Client: The target is a Mov34/MPN/PAD-1 family protein from Gammaproteobacteria.

Target sequence: MDAITPENLKTMFEHGVRQYPQECCGMLFSNGGVHQATNIQQQLHEQNPEVYERGADMGYAFSISDIKLLANSFETPNPAVVIYHSHPDVGAYFSEEDKSKALFCGEPVYPVSYLVLDIRKGAPFGAKLFHFFDSDFHCTETFDEEGRRVNQLRTMST

Starting minibinder: MSDRIRRIIERWRRRNRRAVRLAQRLFDAVREFNPGLDEAMQVELWQELLEAVYRLPRRRERR

This is the structural model for those sequences.
């Protein structure tokens, strides 16, 4: 993904560190711009825990203003191309919960890829980029804690 | 990234943009009809409308 650079990945890591031990979330636009969104998951959980069983330490949700920003972007020459979020202390995996947010009936709901930031003990440990193809999400790029791409052949597994 | 994977992603992006656009129109219309929804209700509404759009019959081909 050409839109991801060491500079904007550092911005995303810094966002994840500030929100630790909660998940951060946001979006990356095609020009490389980063929008650091507000994770409202804790508010949703506190207001309706039977519907939103996870707090912000294990989930994320965009505010309505951020949902509108995301949706409006797709009608511009500078659309969102990545949704990012952080995983505090659990590693950069695309979990079943992450898939459930990204898919409806097994198909993607947004025209974006997903970047998962690995934040442990308040520090960045890297990131993984996931794309949907062949009926599932696959890790296609891995980044180190400085935002540099690593050799992805070592990260491809069944 | 292989050219096959890139083409698959681009196809999904085209489909998704149309669906999100329709969901956004419906979302704005419902909120206009029901002013005063709190944010949790609006989040649920967005999710329901986006899913409803994906349930609609789809054109498989132009002709």
């Amino acid at each position: 993904m050409d839109a991801i650079t060491p500079e904007n990945l550092k911005t995303m890591f810094e966002h994840g560190v500030r929100q630790y031990p909660q998940e951060c979330c946001g979006m990356l636009f095609s020009n490389g711009g980063v929008h650091q969104a507000t994770n409202i998951q804790q508010q949703l959980h506190e207001q309706n825990p039977e519907v939103y069983e996870r707090g912000a330490d294990m989930g994320y949700a965009f505010s309505i203003s951020d949902i509108k920003l995301l949706a409006n972007s797709f009608e511009t020459p500078n659309p969102a191309v990545v949704i990012y979020h952080s995983h505090p202390d659990v590693g950069a995996y695309f979990s079943e919960e992450d898939k459930s947010k990204a898919l409806f009936c097994g198909e993607p709901v947004y025209p974006v890829s997903y970047l998962v930031l690995d934040i442990r003990k308040g520090a960045p440990f890297g990131a993984k980029l996931f794309h949907f193809f062949d009926s599932d999400f696959h890790c296609t790029e891995t980044f180190d804690e400085e935002g540099r791409r690593v050799n992805q052949l070592r990260t491809m597994s069944t | 990234m292989s050219d096959r994977i890139r083409r698959i992603i681009e196809r999904w992006r085209r489909r998704n943009r149309r669906a999100v656009r329709l969901a956004q129109r419906l979302f704005d219309a419902v909120r206009e009809f029901n002013p005063g929804l709190d944010e949790a209700m609006q989040v649920e509404l967005w999710q329901e409308l986006l899913e409803a759009v994906y349930r609609l019959p789809r054109r498989r081909e132009r002709r």

Consultant: All structures and binding changes here are computed rather than measured, reflecting how a structure prediction model judges each variant's interface.

Client: What happens with Trp46 to Phe and Glu51 to Arg in the binder?

Consultant: The variant badly underperforms in silico. Trp46 originally touches target Ile67 and hydrogen-bonds to target Tyr110, while Glu51 rests on target Phe104. Phenylalanine cannot make that bond, but no reliable complex emerges, and either mutation could be responsible.

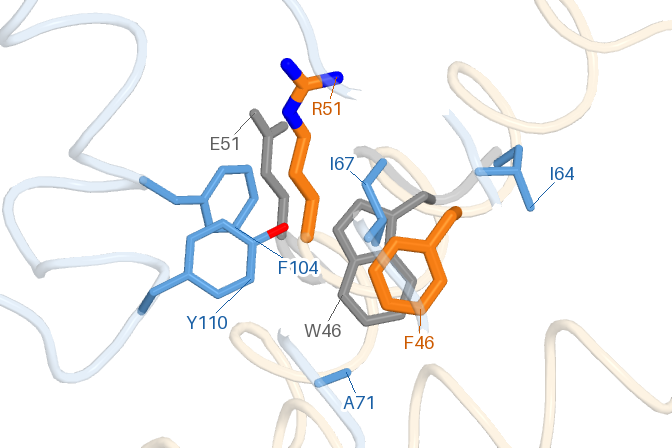
Trp46 to Phe and Glu51 to Arg near target Tyr110 and Phe104, with old side chains gray, new ones orange and target residues blue. In every panel, a dashed line is a polar contact in that particular model; some don't hold up in repeat predictions, and the text doesn't count them.

Client: And Glu39 to Lys with Glu51 to Gln?

Consultant: By the model, binding is far less likely. Glu39 sits against target Ile40, Ser63 and Ile64, hydrogen-bonding to the Ile64 backbone. Lysine probably cannot replace that bond, though the variant's placement is too uncertain to check.

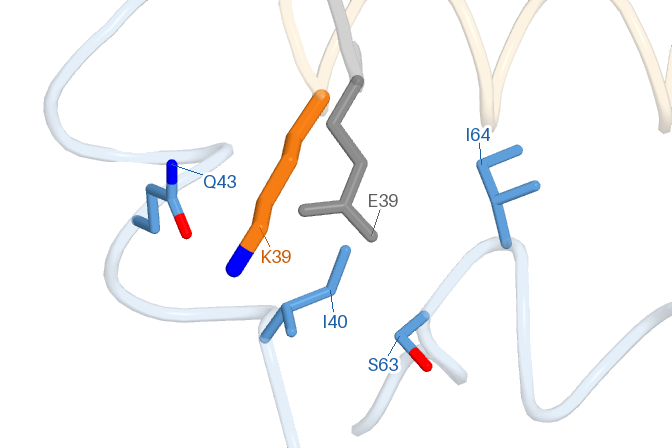
Glu39 to Lys beside target Ile40, Ser63 and Ile64.

Client: Asn16 to Ser, Arg21 to Lys, Gln24 to Val and Glu32 to Ala?

Consultant: Together they underperform heavily in silico. The first three originally make polar links to the target's Pro108 backbone, Glu75 and Asn72, respectively; Glu32 has no stable partner. The model cannot place this variant confidently.

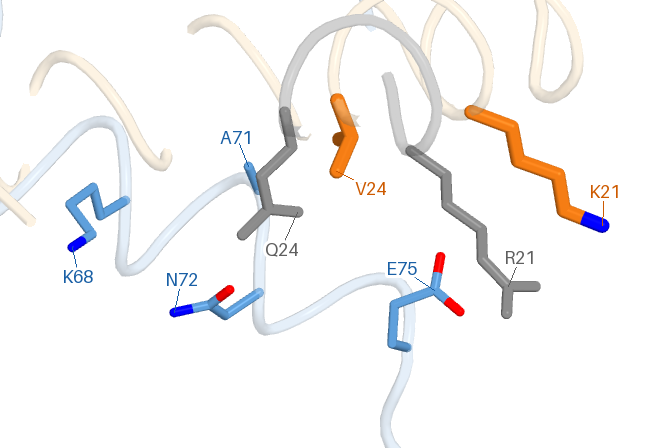
Gln24 to Val and Arg21 to Lys, overlaid on the earlier pose near target Asn72 and Glu75.

Client: What about Asn16 to Phe alone?

Consultant: It is much less likely to bind, by the model. Asn16, in the first helix, nestles against target Tyr110 and Pro111. No dependable pose remains, suggesting the ring is too bulky there.

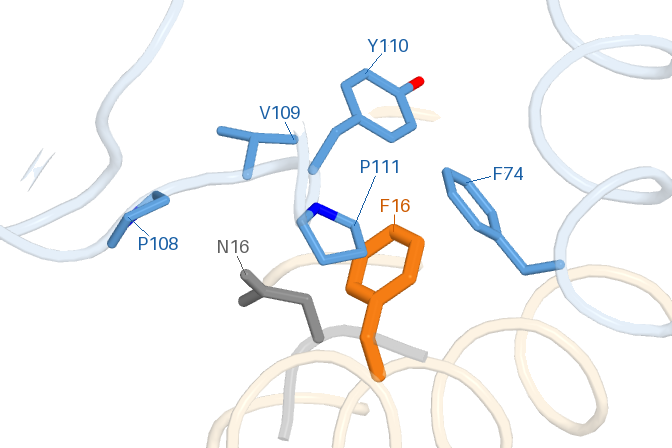
Asn16 to Phe beside target Pro108, Tyr110 and Pro111.

Client: Arg13 to Lys plus Leu50 to Ala?

Consultant: This pair falls far behind in silico. Arg13 lies on target Pro111, and Leu50 covers target Val109 and Tyr110. Alanine would offer less hydrophobic surface, but without a credible complex the cause stays open.

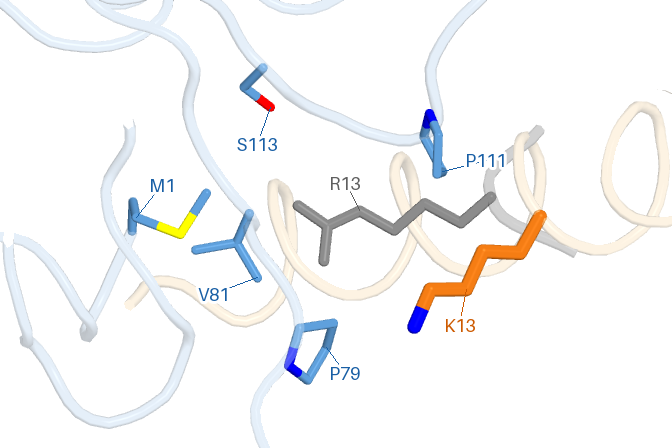
Arg13 to Lys, overlaid on the earlier pose near target Pro111 and Ser113.

Client: And Asn16 to Ala?

Consultant: It outperforms the start in silico and becomes the working design. Alanine gives up the hydrogen bond to the target's Pro108 backbone but stays against Tyr110 and Pro111. Binder Arg13 gains a hydrogen bond to target Ser113, and binder Tyr54 one to the Pro108 backbone. A small, helix-friendly residue may let its neighbors settle better.

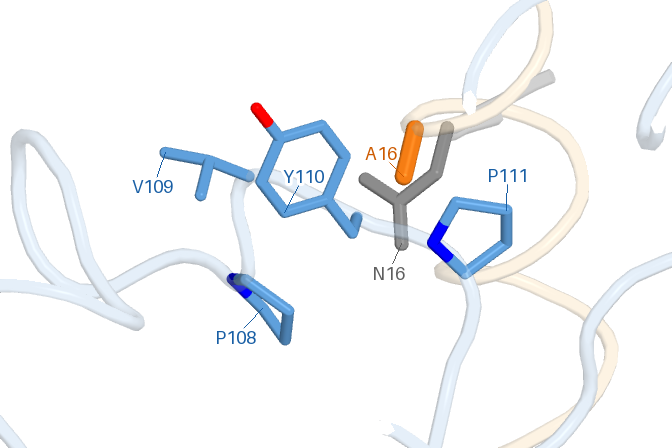
Asn16 to Ala beside target Pro108, Tyr110 and Pro111.

Client: Ile5 to Trp, Gln24 to Glu, Glu39 to Val and Gln42 to Asp?

Consultant: Binding becomes far less likely, by the model, with no trustworthy pose. The originals touch target Phe133, Ala71 and Ile64. Valine cannot make Glu39's hydrogen bond, one of several possible causes.

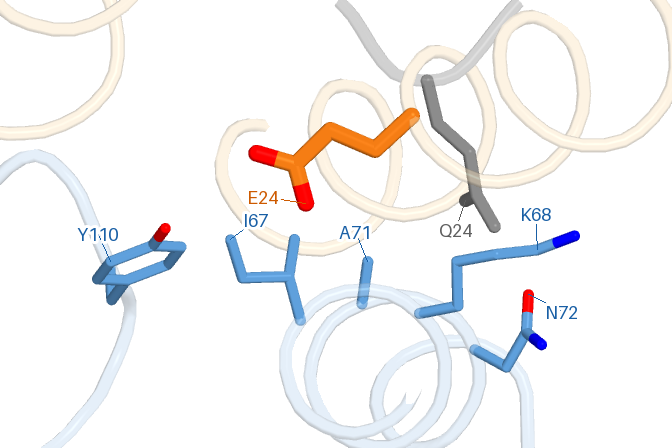
Gln24 to Glu, overlaid on the earlier pose near target Ala71 and Asn72.

Client: How does Trp46 to Phe fare alone?

Consultant: It underperforms the working design by a wide margin in silico. Phenylalanine, on the second helix, touches target Ile67 and Tyr110 but loses the hydrogen bond to Tyr110. Tryptophan's ring NH, and perhaps its size, seem to matter; a new salt bridge from binder Asp28 to target Lys68 does not compensate.

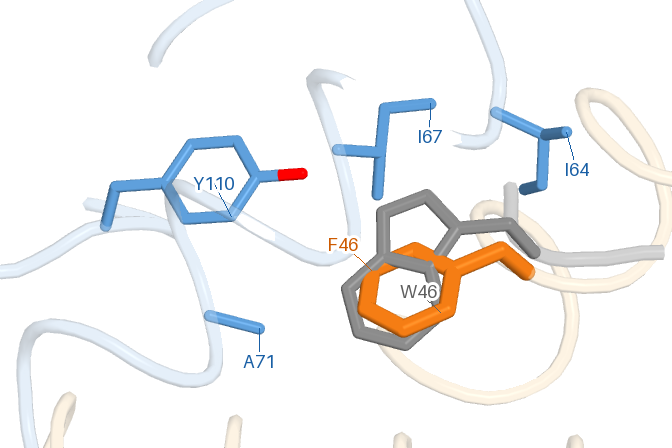
Trp46 to Phe beside target Ile67, Ala71 and Tyr110.

Client: Gln42 to Lys with Val43 to Ile?

Consultant: That variant is less likely to bind, by the model. Both positions still touch target Ile64, and isoleucine also reaches target Ile40 and Leu44. The contacts do not explain the decline.

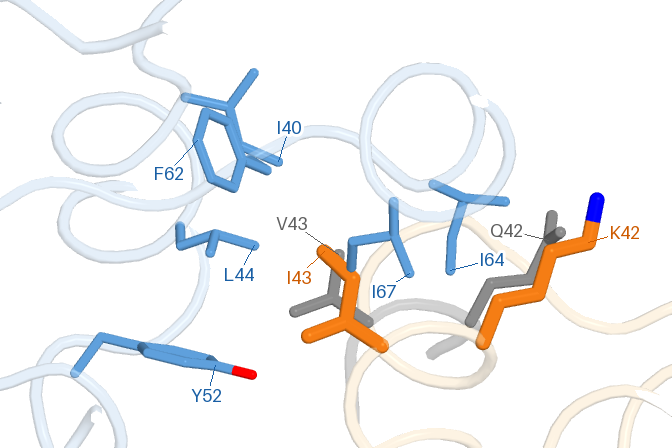
Val43 to Ile and Gln42 to Lys near target Ile40, Leu44 and Ile64.

Client: Ile8 to Glu, Arg21 to Lys, Phe27 to Ser and Glu51 to Lys?

Consultant: These outperform in silico, and all four enter the working design. Where Ile8 only grazes the target, Glu8 rests on its Phe133 and hydrogen-bonds to its Asp134 backbone, despite the like charges. Lys21 keeps the salt bridge to target Glu75, Lys51 stays on target Phe104, and Ser27 gives up target Ile64. The new bond may help, but no mutation is isolated.

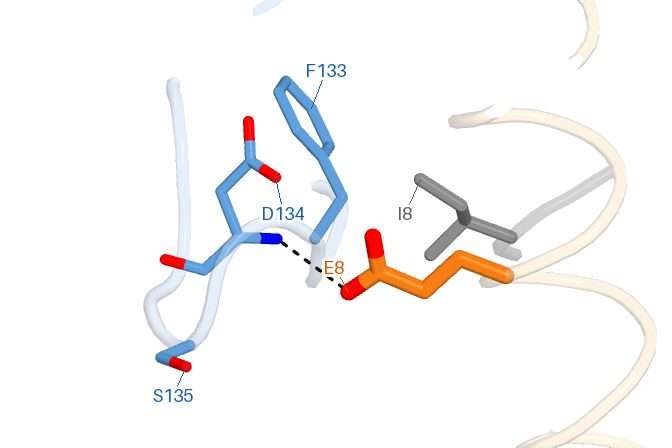
Ile8 to Glu beside target Phe133, Asp134 and Ser135.

Client: Arg17 to Tyr and Glu44 to Tyr?

Consultant: In silico, they underperform. Position 17 keeps target Phe74 but trades Pro111 for Glu75, while Tyr44 firms up a marginal contact with target Val51. Losing Pro111 may outweigh that gain.

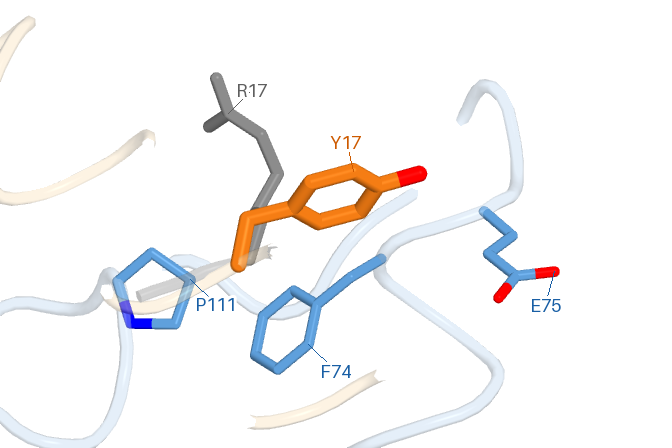
Arg17 to Tyr near target Phe74, Glu75 and Pro111.

Client: Ile5 to Gln, Glu8 to Lys, Trp46 to Phe and Lys51 to His?

Consultant: By the model, binding is less likely. Positions 5 and 8 both leave target Phe133, and binder Arg4 loses its salt bridge to target Asp134, suggesting the first helix loosens. Phe46 lacks the bond to target Tyr110, while His51 stays on target Phe104.

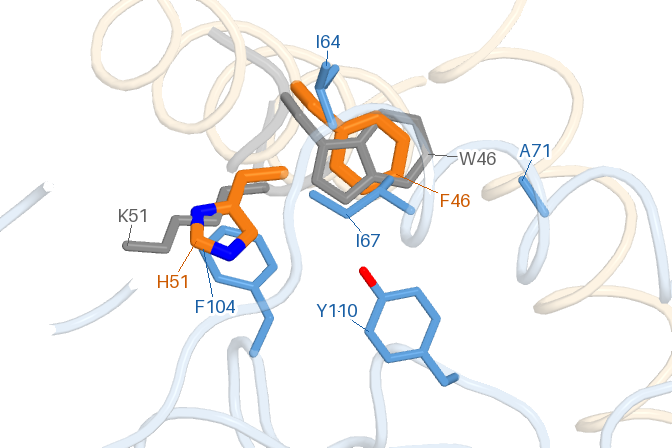
Trp46 to Phe and Lys51 to His near target Tyr110 and Phe104.

Client: Arg4 to Tyr, Arg13 to Tyr, Ala16 to Ile and Gln42 to Arg?

Consultant: The set underperforms severely in silico, and its pose is uncertain. It removes the arginines linked to target Asp134 and Ser113, adds bulk against target Tyr110 and Pro111, and adds charge beside target Ile64. Any of these could contribute.

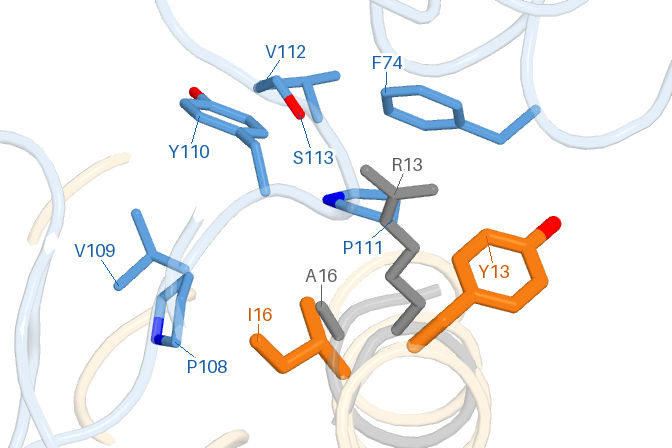
Arg13 to Tyr and Ala16 to Ile, overlaid on the earlier pose near target Tyr110, Pro111 and Ser113.

Client: Glu39 to Leu, Ala40 to Asp, Glu44 to Ser and Leu50 to Glu?

Consultant: The model makes binding much less likely and finds no convincing complex. Positions 40 and 44 only skim the target beforehand. Likelier problems are losing Glu39's bond to target Ile64 and putting a charge against target Val109 and Tyr110.

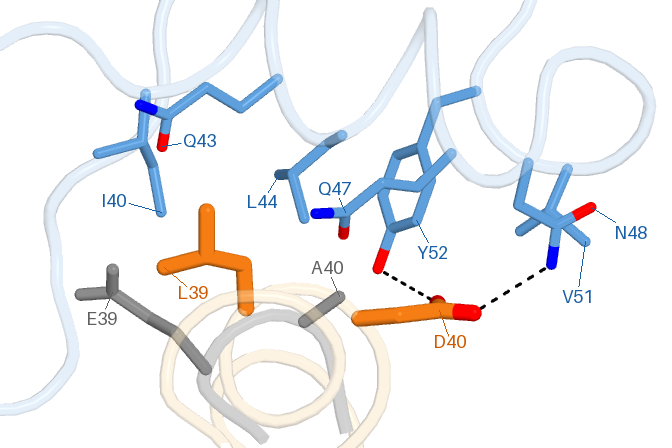
Glu39 to Leu and Ala40 to Asp near target Ile40, Leu44 and Gln47.

Client: Arg31 to Asp with Tyr54 to Leu?

Consultant: This variant outperforms in silico and takes over as the working design. Arg31 only brushes target Ile64, whereas Asp31 forms a salt bridge with target Lys68. Position 54 keeps target Phe104 and swaps Glu107 for Val109, a natural partner for leucine. Either improved match could explain the gain.

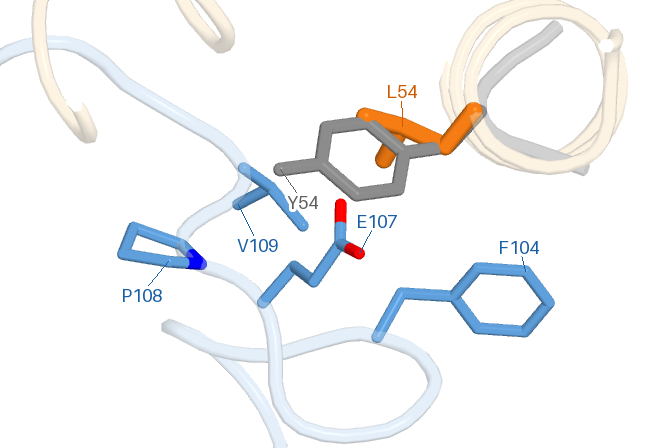
Tyr54 to Leu near target Phe104, Glu107 and Val109.

Client: Val43 to Ile and Arg58 to Ile?

Consultant: They roughly tie in silico, so the working design stays. Ile43 adds target Leu44 and Ile64 to its Ile67 contact, while Ile58 loses the salt bridge to target Glu107. The effects may cancel, or both may be small.

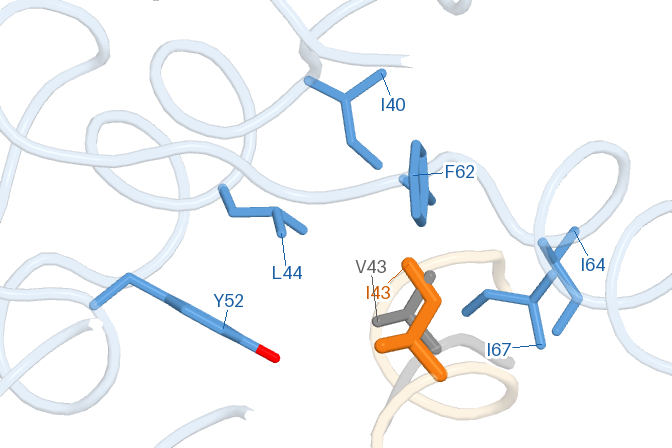
Val43 to Ile near target Leu44, Ile64 and Ile67.

Client: Ile9 to Glu, Gln24 to Val, Val43 to Ile and Leu50 to Ala?

Consultant: Binding is far less likely, by the model. Glu9 hydrogen-bonds to target His131, but binder positions 5, 8 and 9 all leave target Phe133. Val24 scarcely reaches target Ala71, and Ala50 loses target Tyr110 and most contact with Val109. The lost hydrophobic contact probably outweighs Ile43 reaching target Ile64.

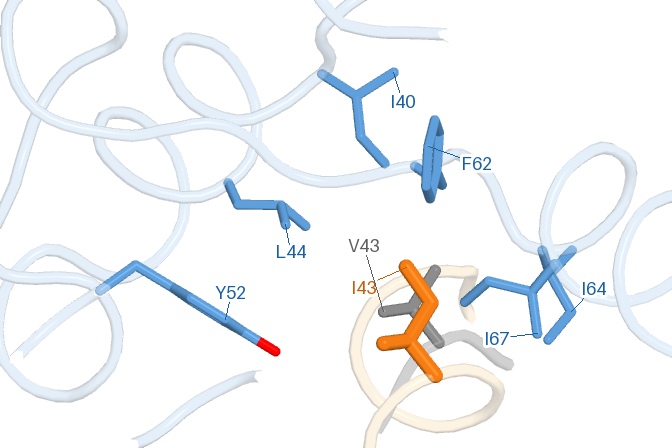
Val43 to Ile beside target Ile64 and Ile67.

Client: Ala16 to Trp, Glu39 to Asn, Lys51 to Phe and Arg55 to Asn?

Consultant: They underperform sharply in silico, with no reliable pose. Tryptophan plausibly crowds target Tyr110 and Pro111, but the residues facing target Ile64 and Phe104 change too.

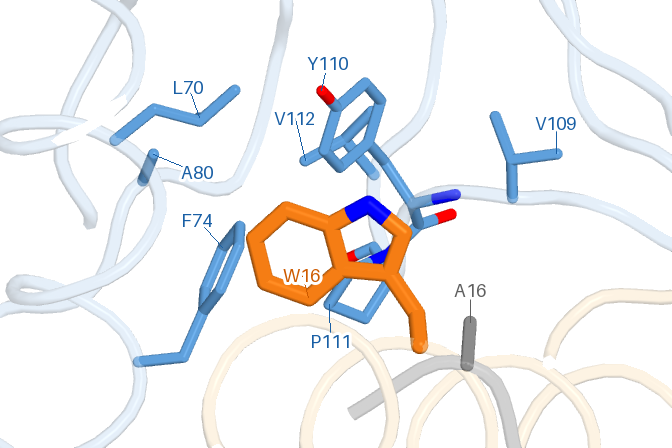
Ala16 to Trp, overlaid on the earlier pose near target Phe74, Tyr110 and Pro111.

Client: Ala40 to Gln with Trp46 to Phe?

Consultant: By the model, this pair is much less likely to bind. Gln40, like alanine, only grazes the target. Phe46 keeps target Ile67 and Ala71 but loses the Tyr110 bond, echoing the single mutation. Binder Glu39 also loses its bond to target Ile64.

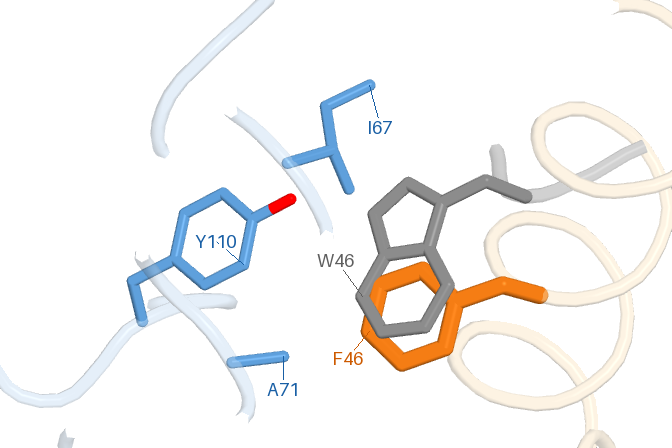
Trp46 to Phe near target Ile67, Ala71 and Tyr110.

Client: Which design is best overall?

Consultant: The one carrying Ile8 to Glu, Asn16 to Ala, Arg21 to Lys, Phe27 to Ser, Arg31 to Asp, Glu51 to Lys and Tyr54 to Leu. It far outperforms the start in silico, with a confidently predicted interface.

Final sequence: MSDRIRREIERWRRRARRAVKLAQRLSDAVDEFNPGLDEAMQVELWQELLKAVLRLPRRRERR

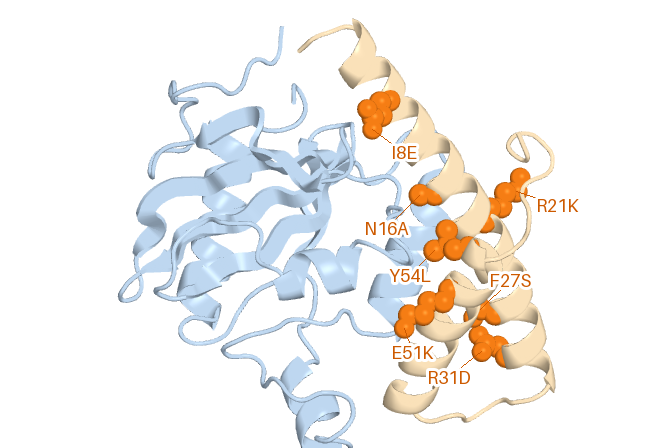
The final complex, with the target pale blue, the binder pale orange and side chains differing from the start as orange spheres.

Client: What does this target want from a binder?

Consultant: The predictions favor two helices covering its Tyr110 region. The clearest preferences, from single mutations, are tryptophan at binder position 46, hydrogen-bonding to Tyr110, and a small alanine at 16.

With less direct support, they favor hydrophobic binder residues at 5 and 9 on target Phe133, and at 50 and 54 on target Val109. Around these, binder Glu8 and Glu39 bond to the target backbone, while binder Arg4, Lys21 and Asp31 pair with target Asp134, Glu75 and Lys68.

The predictions disfavor phenylalanine at 46 and bulk at 16. Every variant replacing Glu39 or Leu50 also fares badly, though always alongside other mutations.